# Antibody Fv design against a Chloroflexota DUF2442 domain-containing protein

Target, the DUF2442 domain-containing protein from Chloroflexota: MSTSSDNGQVTPQATGVRIAGNLLRIGLNDGRELKVWIDQAPWLKWLSGATPDQQERWSIEPQGFAVYWEDLDDGVEISHLLEMASANNATIELSLPPPGGGAEYERHVSS

Starting Fv, with heavy (HC) and light (LC) chains each numbered sequentially: VH: QVQLVQSGAEVRKPGASVKVSCKASGDFFSNNPLSWVRQAPGQGLEWMGGILLVINKANYAQAFQGRVTITANESTSTAYMELSSLRSEDTAIYYCARKGGFKSGFGYWGAGTLVTVSS VL: DIQMTQSPSTLSASIGDRVTITCRASEGVSNLLAWYQQKPGKAPKLLIYKASTLQSGAPSRFSGSGSGTDFTLTISSLQPDDFATYYCQQYNSLPFTFGGGTKLEIK

Here is the predicted structure of the unmutated complex.
Amino acid sequence: MSTSSDNGQVTPQATGVRIAGNLLRIGLNDGRELKVWIDQAPWLKWLSGATPDQQERWSIEPQGFAVYWEDLDDGVEISHLLEMASANNATIELSLPPPGGGAEYERHVSS
Amino acid sequence: QVQLVQSGAEVRKPGASVKVSCKASGDFFSNNPLSWVRQAPGQGLEWMGGILLVINKANYAQAFQGRVTITANESTSTAYMELSSLRSEDTAIYYCARKGGFKSGFGYWGAGTLVTVSS
Amino acid sequence: DIQMTQSPSTLSASIGDRVTITCRASEGVSNLLAWYQQKPGKAPKLLIYKASTLQSGAPSRFSGSGSGTDFTLTISSLQPDDFATYYCQQYNSLPFTFGGGTKLEIK
Repeated sequence: MSTSSDNGQVTPQATGVRIAGNLLRIGLNDGRELKVWIDQAPWLKWLSGATPDQQERWSIEPQGFAVYWEDLDDGVEISHLLEMASANNATIELSLPPPGGGAEYERHVSS
Repeated sequence: QVQLVQSGAEVRKPGASVKVSCKASGDFFSNNPLSWVRQAPGQGLEWMGGILLVINKANYAQAFQGRVTITANESTSTAYMELSSLRSEDTAIYYCARKGGFKSGFGYWGAGTLVTVSS
Repeated sequence: DIQMTQSPSTLSASIGDRVTITCRASEGVSNLLAWYQQKPGKAPKLLIYKASTLQSGAPSRFSGSGSGTDFTLTISSLQPDDFATYYCQQYNSLPFTFGGGTKLEIK
């Protein structure tokens, strides 16, 4: 998939994913975390409307540029989520995880 | 489901510009780019560029860089393609198309807009 | 840009024939390859994506195979509705590029 642009900056890579209820959490290799409220974003209707089993079958694309749901044939790109967070999109939060803990993540790499 | 409805045929003189619209029904915002593909008479298909609606970011084929502008209006669920400095070689049917999924091909197509460039 | 070379450019066949159309990419495109059918005056219609996945609603007589650079579209038993032009298209790398097309004609 050739959708990213290179502007001289390295986009952080996804390293772990967790979905709990309506909250998608994506850990990044620079220590930050993306939080996405999937029930509050119309463009994520494909995910929020999926069954819990479908939601759990995600994988991290090579180089961590995206999280992909094969059963749904859809996904989210890290660079796009970061751009939305920078534009103060209310459904997306970028933060450091709390001290002394973080979300338990899993890593699945798609071929 | 998405249906794509395009504006009507256009006639222009060389050197002019043309702007074609593509109105979507259903989910307009998507992770999947809306693209413009053209087909000259008797010729194959050529991808011109696309726009990722969720971040309003356009990408263009190098052959069209500097002459094409792709934009979108969220409130009307409409994408636009504007081609400037028209030449007779730009006579073609211009399609809007959207991918059906993250790793899918173009599953949704408009009916096409004929643009004729003649003196 | 990745060049997509289709062959043959024109193919004559009879109803009931098995038809094979090939597509070669100038560099690897993984399995991110689609096939489209186009009839005169109509927009292209997606038949196959990810090289071998049949699009919902497409007839099961269509199948796709290949990976990397060499791809094949097969029609197992040609029907009257199948006389059309077929295009391959890679979507692995921008700009997305199409093959030159194969016109499938009645013999």

All structures and binding effects described here were computed, and none was measured.

## The HC loops at target His80 and Trp43

The first variant, HC Ile55→Met/LC Leu32→Phe, left predicted binding essentially unchanged. HC Met55 lay against target His80, Glu83 and Met84 just as isoleucine had, suggesting that this helical patch accepted another hydrophobic side chain of similar size. LC Phe32 reached target Met1 to no evident benefit. The starting Fv remained the parent, the design on which new substitutions were made.

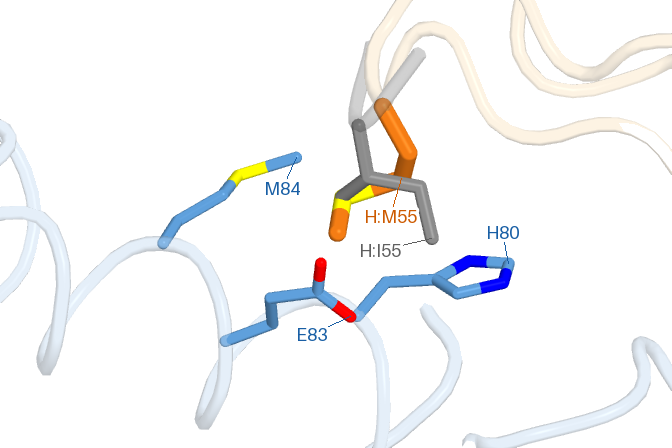
HC Ile55→Met is shown with the old side chain in gray, the new in orange, and target His80, Glu83 and Met84 in blue. In every panel, a dashed line is a polar contact in that particular model; a bond that most other predictions lack is treated as absent in the text.

With HC Asn31→Ile/Val54→Ile, predicted binding was greatly reduced. HC Asn31 had rested on target Trp43 and hydrogen-bonded to Asp74 and the Gly75 backbone. Isoleucine touched Trp43 and Gly75 but could not supply those bonds, a plausible cause of the loss. HC Ile54 kept target Trp43 and added Met84.

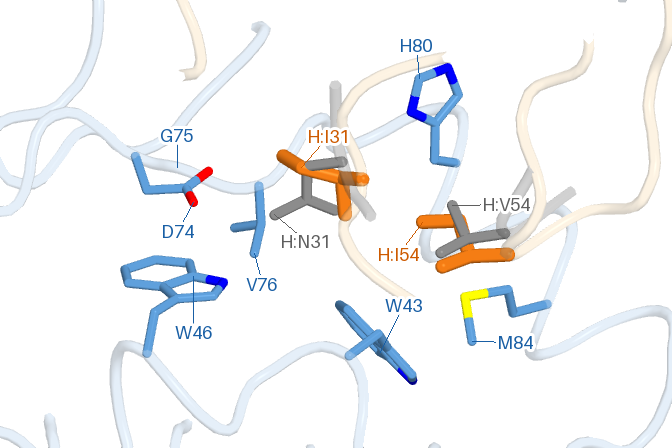
HC Asn31→Ile/Val54→Ile appears beside target Trp43, Asp74, Gly75 and Met84.

HC Ile55→Gln/Gly101→Thr/Lys103→Arg sharply reduced predicted binding. In the parent, HC Ile55 covered the target's His80 helix, HC Gly101 grazed target Asp73, and HC Lys103 formed a salt bridge with target Glu61. The variant could not be placed reliably on the target, so its contacts offered no explanation.

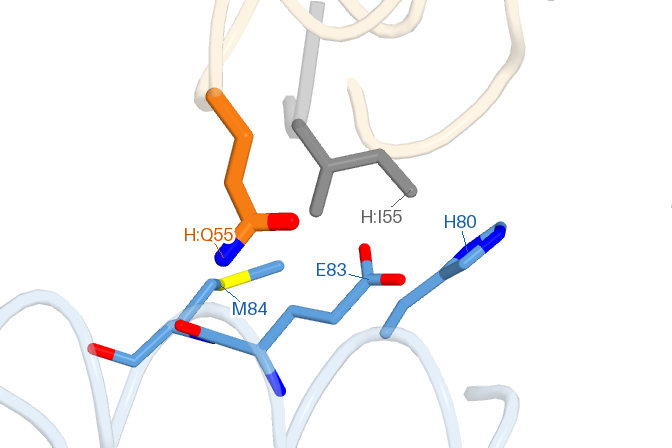
HC Ile55→Gln is drawn with target His80, Glu83 and Met84.

For HC Asn31→Asp/LC Lys50→Gln, predicted binding was also much reduced, and the binding orientation was uncertain. Aspartate would have put a negative charge where asparagine had hydrogen-bonded to target Asp74, so repulsion was a reasonable inference. LC Lys50 had only brushed target Tyr68, although losing its charge near an acidic surface may have contributed.

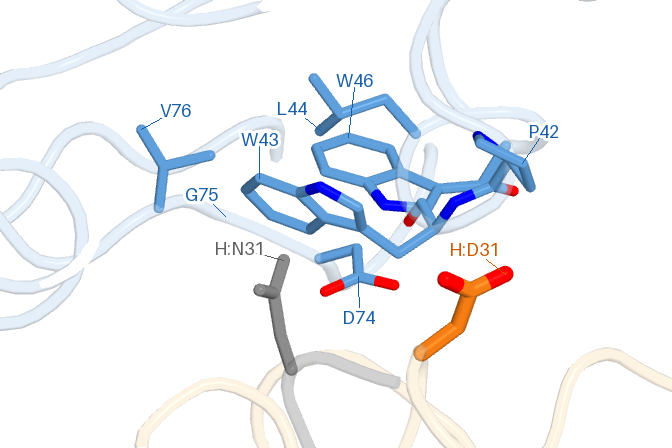
HC Asn31→Asp is overlaid on the parent's pose near target Trp43, Trp46, Asp74 and Gly75.

## CDR-H3 and the LC loops

Substituting HC Phe102→His/Ser104→Asp strongly reduced predicted binding. HC Phe102 had spread across target Ala66, Tyr68, Asp74, Gly75 and Glu77, while HC Ser104 sat at the edge of target Asp73. No trustworthy complex emerged, so poorer packing by histidine and repulsion between the aspartates remained conjectures.

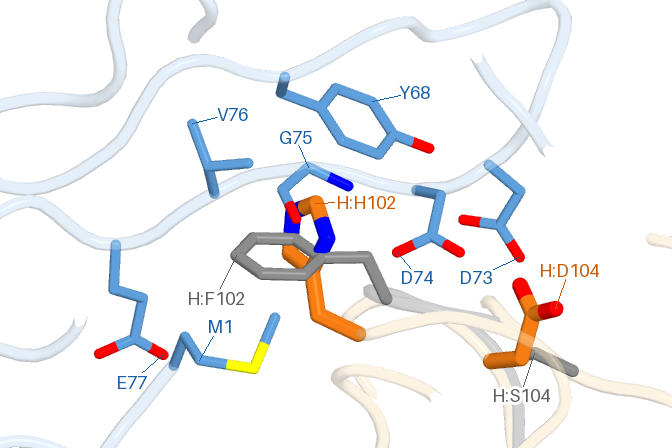
HC Phe102→His/Ser104→Asp is superimposed on the parent's pose beside target Tyr68, Asp73, Asp74 and Glu77.

In the LC Leu32→Phe/Lys50→His/Asn92→Phe variant, predicted binding was reduced. Neither LC Phe32 nor LC His50 held a persistent contact, and LC position 92 traded glancing contact with target Met1 and Ser2 for the same with Thr3. These marginal changes did not explain the decline.

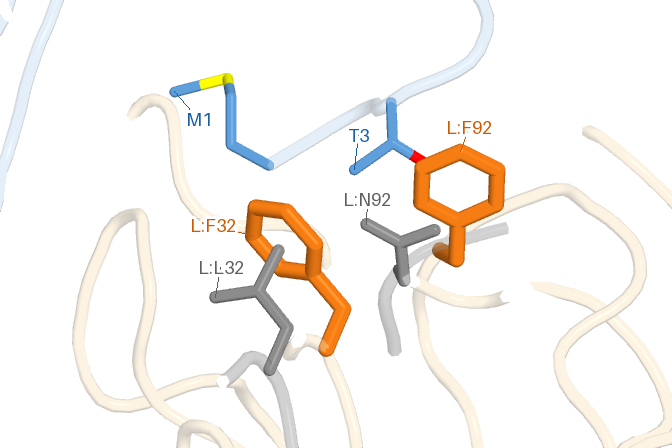
LC Leu32→Phe/Asn92→Phe is shown with target Met1 and Thr3.

## CDR-H1 and CDR-H2 around target Asp74 and His80

HC Asn32→Gln/Leu52→Tyr improved predicted binding, and this variant became the parent. Glutamine, one methylene longer than asparagine, turned a faint contact with target Asp74 into a hydrogen bond. Tyrosine kept leucine's contact with target His80, perhaps offering the imidazole a better, aromatic partner. HC Phe102 also gained contact with target Phe65. Either substitution, or both, could have been responsible.

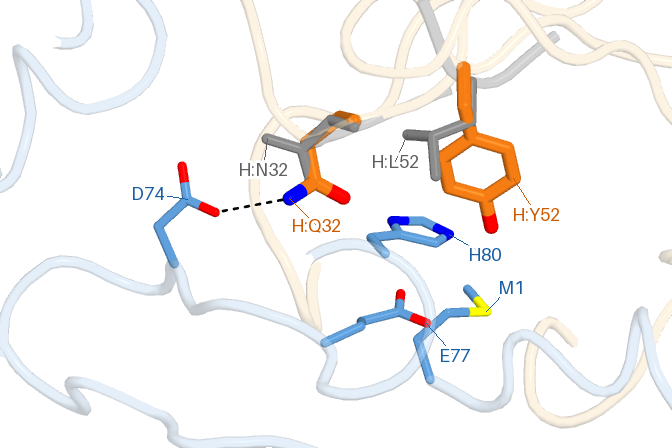
HC Asn32→Gln/Leu52→Tyr appears with target Asp74, Glu77 and His80.

With HC Val54→Tyr/LC Phe96→Trp, predicted binding improved again, and both substitutions were carried forward. HC Tyr54 preserved valine's packing against target Trp43 and Met84 and added a hydrogen bond to His80, as might suit a hydroxyl-bearing ring on a partly polar patch. HC Lys57 gained a salt bridge to target Glu83 as HC Ile55 lost touch with it. HC Phe102 left target Glu77 but gained a backbone hydrogen bond to Asp73. LC position 96 made no lasting target contact before or after, though an indirect effect remained possible.

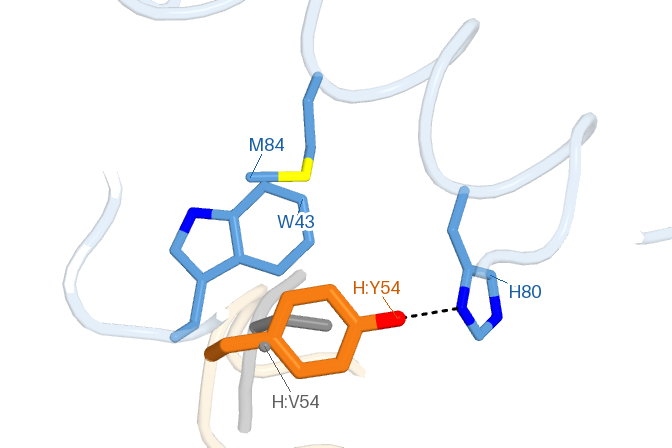
HC Val54→Tyr is drawn among target Trp43, His80 and Met84.

The next variant, HC Phe29→Tyr/Tyr52→Met/Lys57→Ser, had reduced predicted binding. Methionine still touched target His80 but lacked the hydrogen bond that HC Tyr52 made to target Glu77 in this parent. Serine gave up the salt bridge to target Glu83, and the ring at HC position 29 moved from target Lys45 and Trp46 to Trp43. The lost polar contacts were plausible causes.

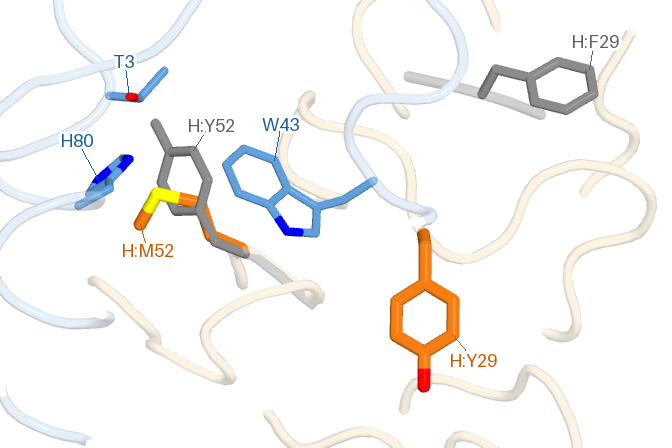
HC Phe29→Tyr/Tyr52→Met is shown near target Thr3, Trp43 and His80, with the parent laid onto the variant's pose.

## The target strand from Asp73 to Glu77

After HC Gly101→Asn/Phe102→Leu, predicted binding was greatly reduced. Asparagine formed new hydrogen bonds to target Asp73, but leucine lost the ring's contacts with target Glu61, Phe65, Ala66 and Tyr68, along with its backbone pairing to Asp73. The Fv shifted, and target Asp73 exchanged HC Lys103 and Ser104 for LC Tyr49 and Lys50. The new bonds apparently could not make up for the disturbed loop.

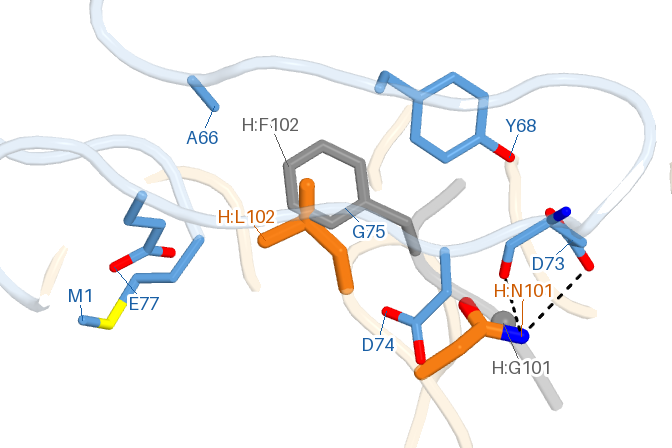
HC Gly101→Asn/Phe102→Leu appears beside target Ala66, Tyr68, Asp73 and Asp74.

HC Asn31→Tyr/Ile55→Leu reduced predicted binding. Tyrosine stretched along target Gly75, Val76 and Glu77, hydrogen-bonding to His80 and the Glu77 backbone. However, backbone hydrogen bonds from HC position 31 to target Asp74 and from HC Phe102 to the target Asp73 side chain disappeared. HC Leu55 kept isoleucine's partners, which pointed to the tyrosine without isolating it.

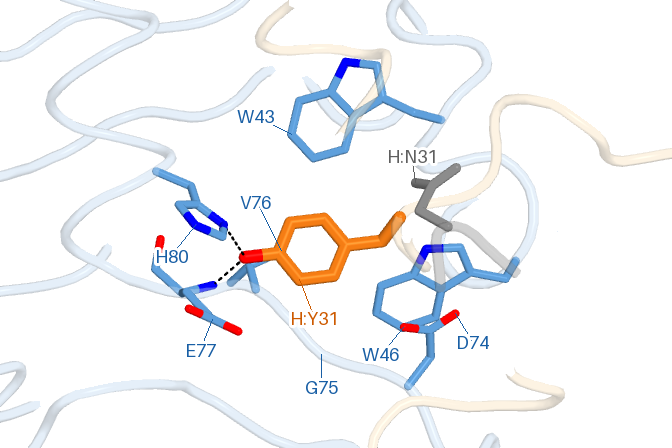
HC Asn31→Tyr is drawn with target Trp43, Asp74 through Glu77, and His80.

For HC Ser104→Phe/LC Ser93→Arg, predicted binding was likewise reduced. Phenylalanine replaced a hydrogen bond to target Asp73 with nonpolar packing, probably a poor trade beside a carboxylate, and HC Phe102 lost its backbone bond to that side chain. LC Arg93 found no stable partner where serine had grazed target Ser2.

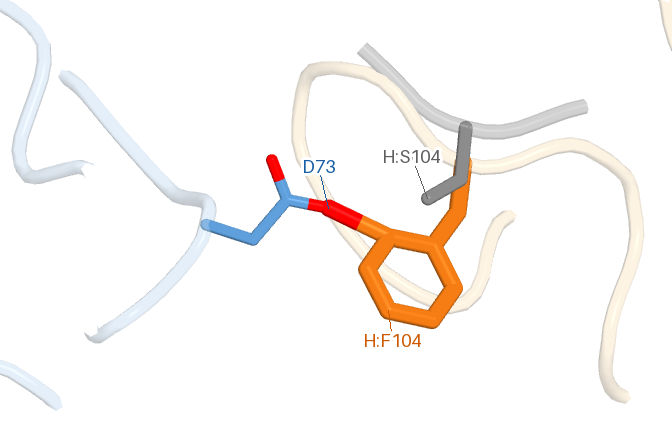
HC Ser104→Phe is shown next to target Asp73.

Combining HC Asn31→Gln/Gly101→Ser/Phe102→Gly left predicted binding much reduced. Glutamine stayed on target Trp43 and serine bonded to the target Asp73 backbone, but glycine erased all side-chain packing at HC position 102. The Fv shifted and HC Ser104 lost its bond to target Asp73. Backbone pairing with the strand survived, suggesting that it was insufficient alone.

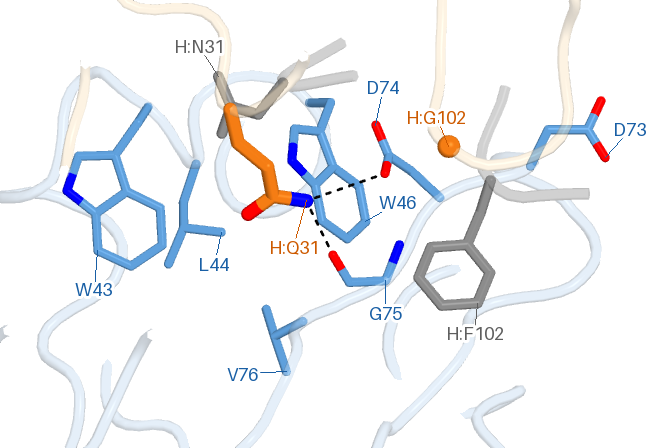
HC Asn31→Gln/Phe102→Gly appears with target Trp43, Trp46, Asp73 and Asp74.

With HC Leu34→Ile/Gly100→Gln/Phe102→Arg, predicted binding improved, making this variant the parent. Arginine retained phenylalanine's packing against target Tyr68 and Asp74 and its backbone bonds to Asp73, while forming salt bridges with Glu61 and Glu77. Its long stem and charged tip seemed well matched to this acidic site. HC Ile55 also regained target Glu83. HC positions 34 and 100 never engaged the target consistently, but may have helped by shaping the loops.

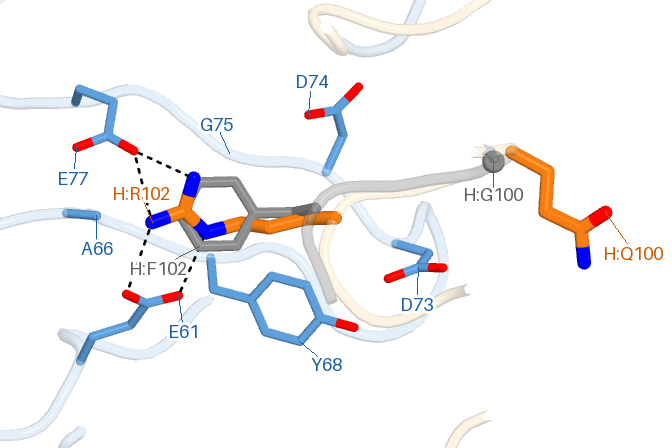
HC Gly100→Gln/Phe102→Arg is drawn with target Glu61, Tyr68, Asp73, Asp74 and Glu77.

## The patches at target Glu83 and Trp43

HC Ile55→Lys/Ser104→Lys sharply reduced predicted binding. HC Lys55 formed a salt bridge with target Glu83, where isoleucine had packed, and HC Lys104 formed one with target Asp73, where serine had hydrogen-bonded. Meanwhile, HC Lys57 lost its own bridge to Glu83 and HC Tyr54 stopped packing against target His80. The added charges seemed to displace useful interactions.

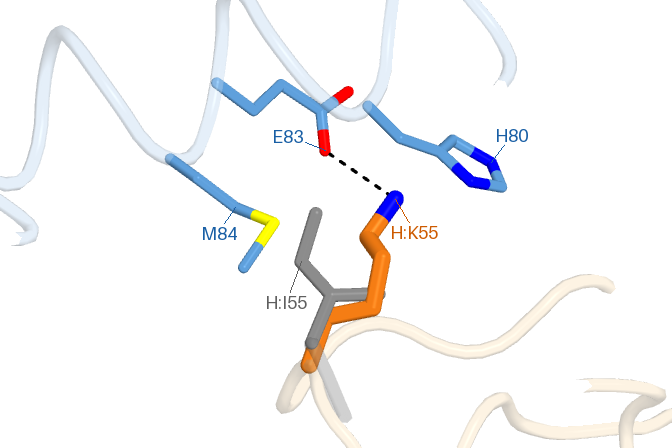
HC Ile55→Lys is shown against target His80, Glu83 and Met84.

In the HC Asn31→Trp/Lys103→Leu variant, predicted binding was greatly reduced. Tryptophan reached target Leu44, Val76 and Leu81 but gave up asparagine's hydrogen bonds to Trp46 and the Gly75 backbone. Leucine stayed against target Tyr68 but lost the salt bridge to Glu61. Extra hydrophobic contact apparently did not repay these polar losses.

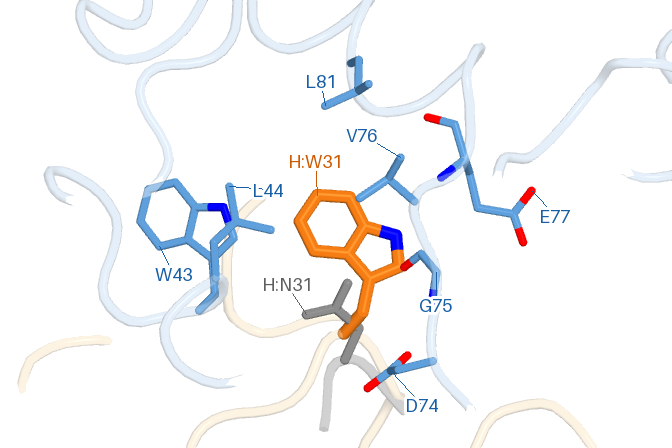
HC Asn31→Trp appears among target Trp43, Leu44, Gly75, Val76 and Leu81.

## The interface as a whole

The best design carried HC Asn32→Gln/Leu34→Ile/Leu52→Tyr/Val54→Tyr/Gly100→Gln/Phe102→Arg and LC Phe96→Trp. Its predicted binding was greatly improved over the starting Fv, and its interface was modelled with confidence.

Its sequence was: VH: QVQLVQSGAEVRKPGASVKVSCKASGDFFSNQPISWVRQAPGQGLEWMGGIYLYINKANYAQAFQGRVTITANESTSTAYMELSSLRSEDTAIYYCARKQGRKSGFGYWGAGTLVTVSS VL: DIQMTQSPSTLSASIGDRVTITCRASEGVSNLLAWYQQKPGKAPKLLIYKASTLQSGAPSRFSGSGSGTDFTLTISSLQPDDFATYYCQQYNSLPWTFGGGTKLEIK

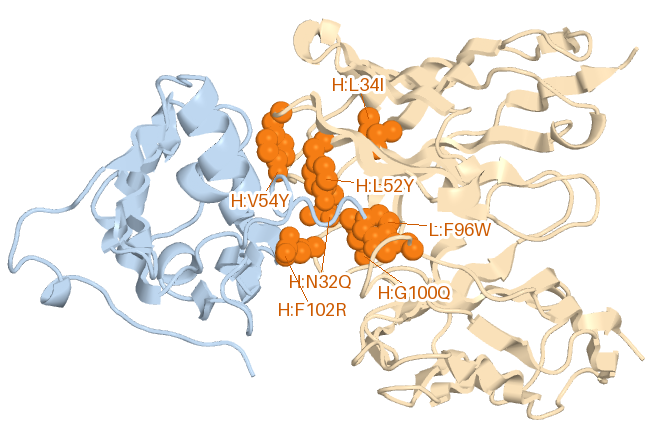
The whole complex shows the target in pale blue, the Fv in pale orange, and side chains that differ from the start as orange spheres.

The predictions favored an interface carried by the HC. In CDR-H3, they preferred long, basic side chains at positions 102 and 103, lying on target Tyr68 and pairing with Glu61 and, for HC Arg102, Glu77. The loop backbone and the small hydroxyl side chain of HC Ser104 held target Asp73. In CDR-H1, they favored polar residues: HC Ser30, Asn31 and Gln32 hydrogen-bonded to target Asp74, with the compact Asn31 also fitting against target Trp43 and Trp46. At the target's His80 helix, they favored tyrosines at HC positions 52 and 54, hydrophobic isoleucine or methionine at 55, and lysine at 57 opposite target Glu83.

The predictions disfavored every variant that replaced HC Asn31, Gly101, Lys103 or Ser104, put glutamine or lysine at HC position 55, or shrank HC Phe102. Because substitutions always came in groups, these preferences remained inferences. Overall, the models favored adding contacts while preserving the hydrogen bonds to target Asp73 and Asp74 and the existing salt bridges, and disfavored extra bulk or charge that displaced them.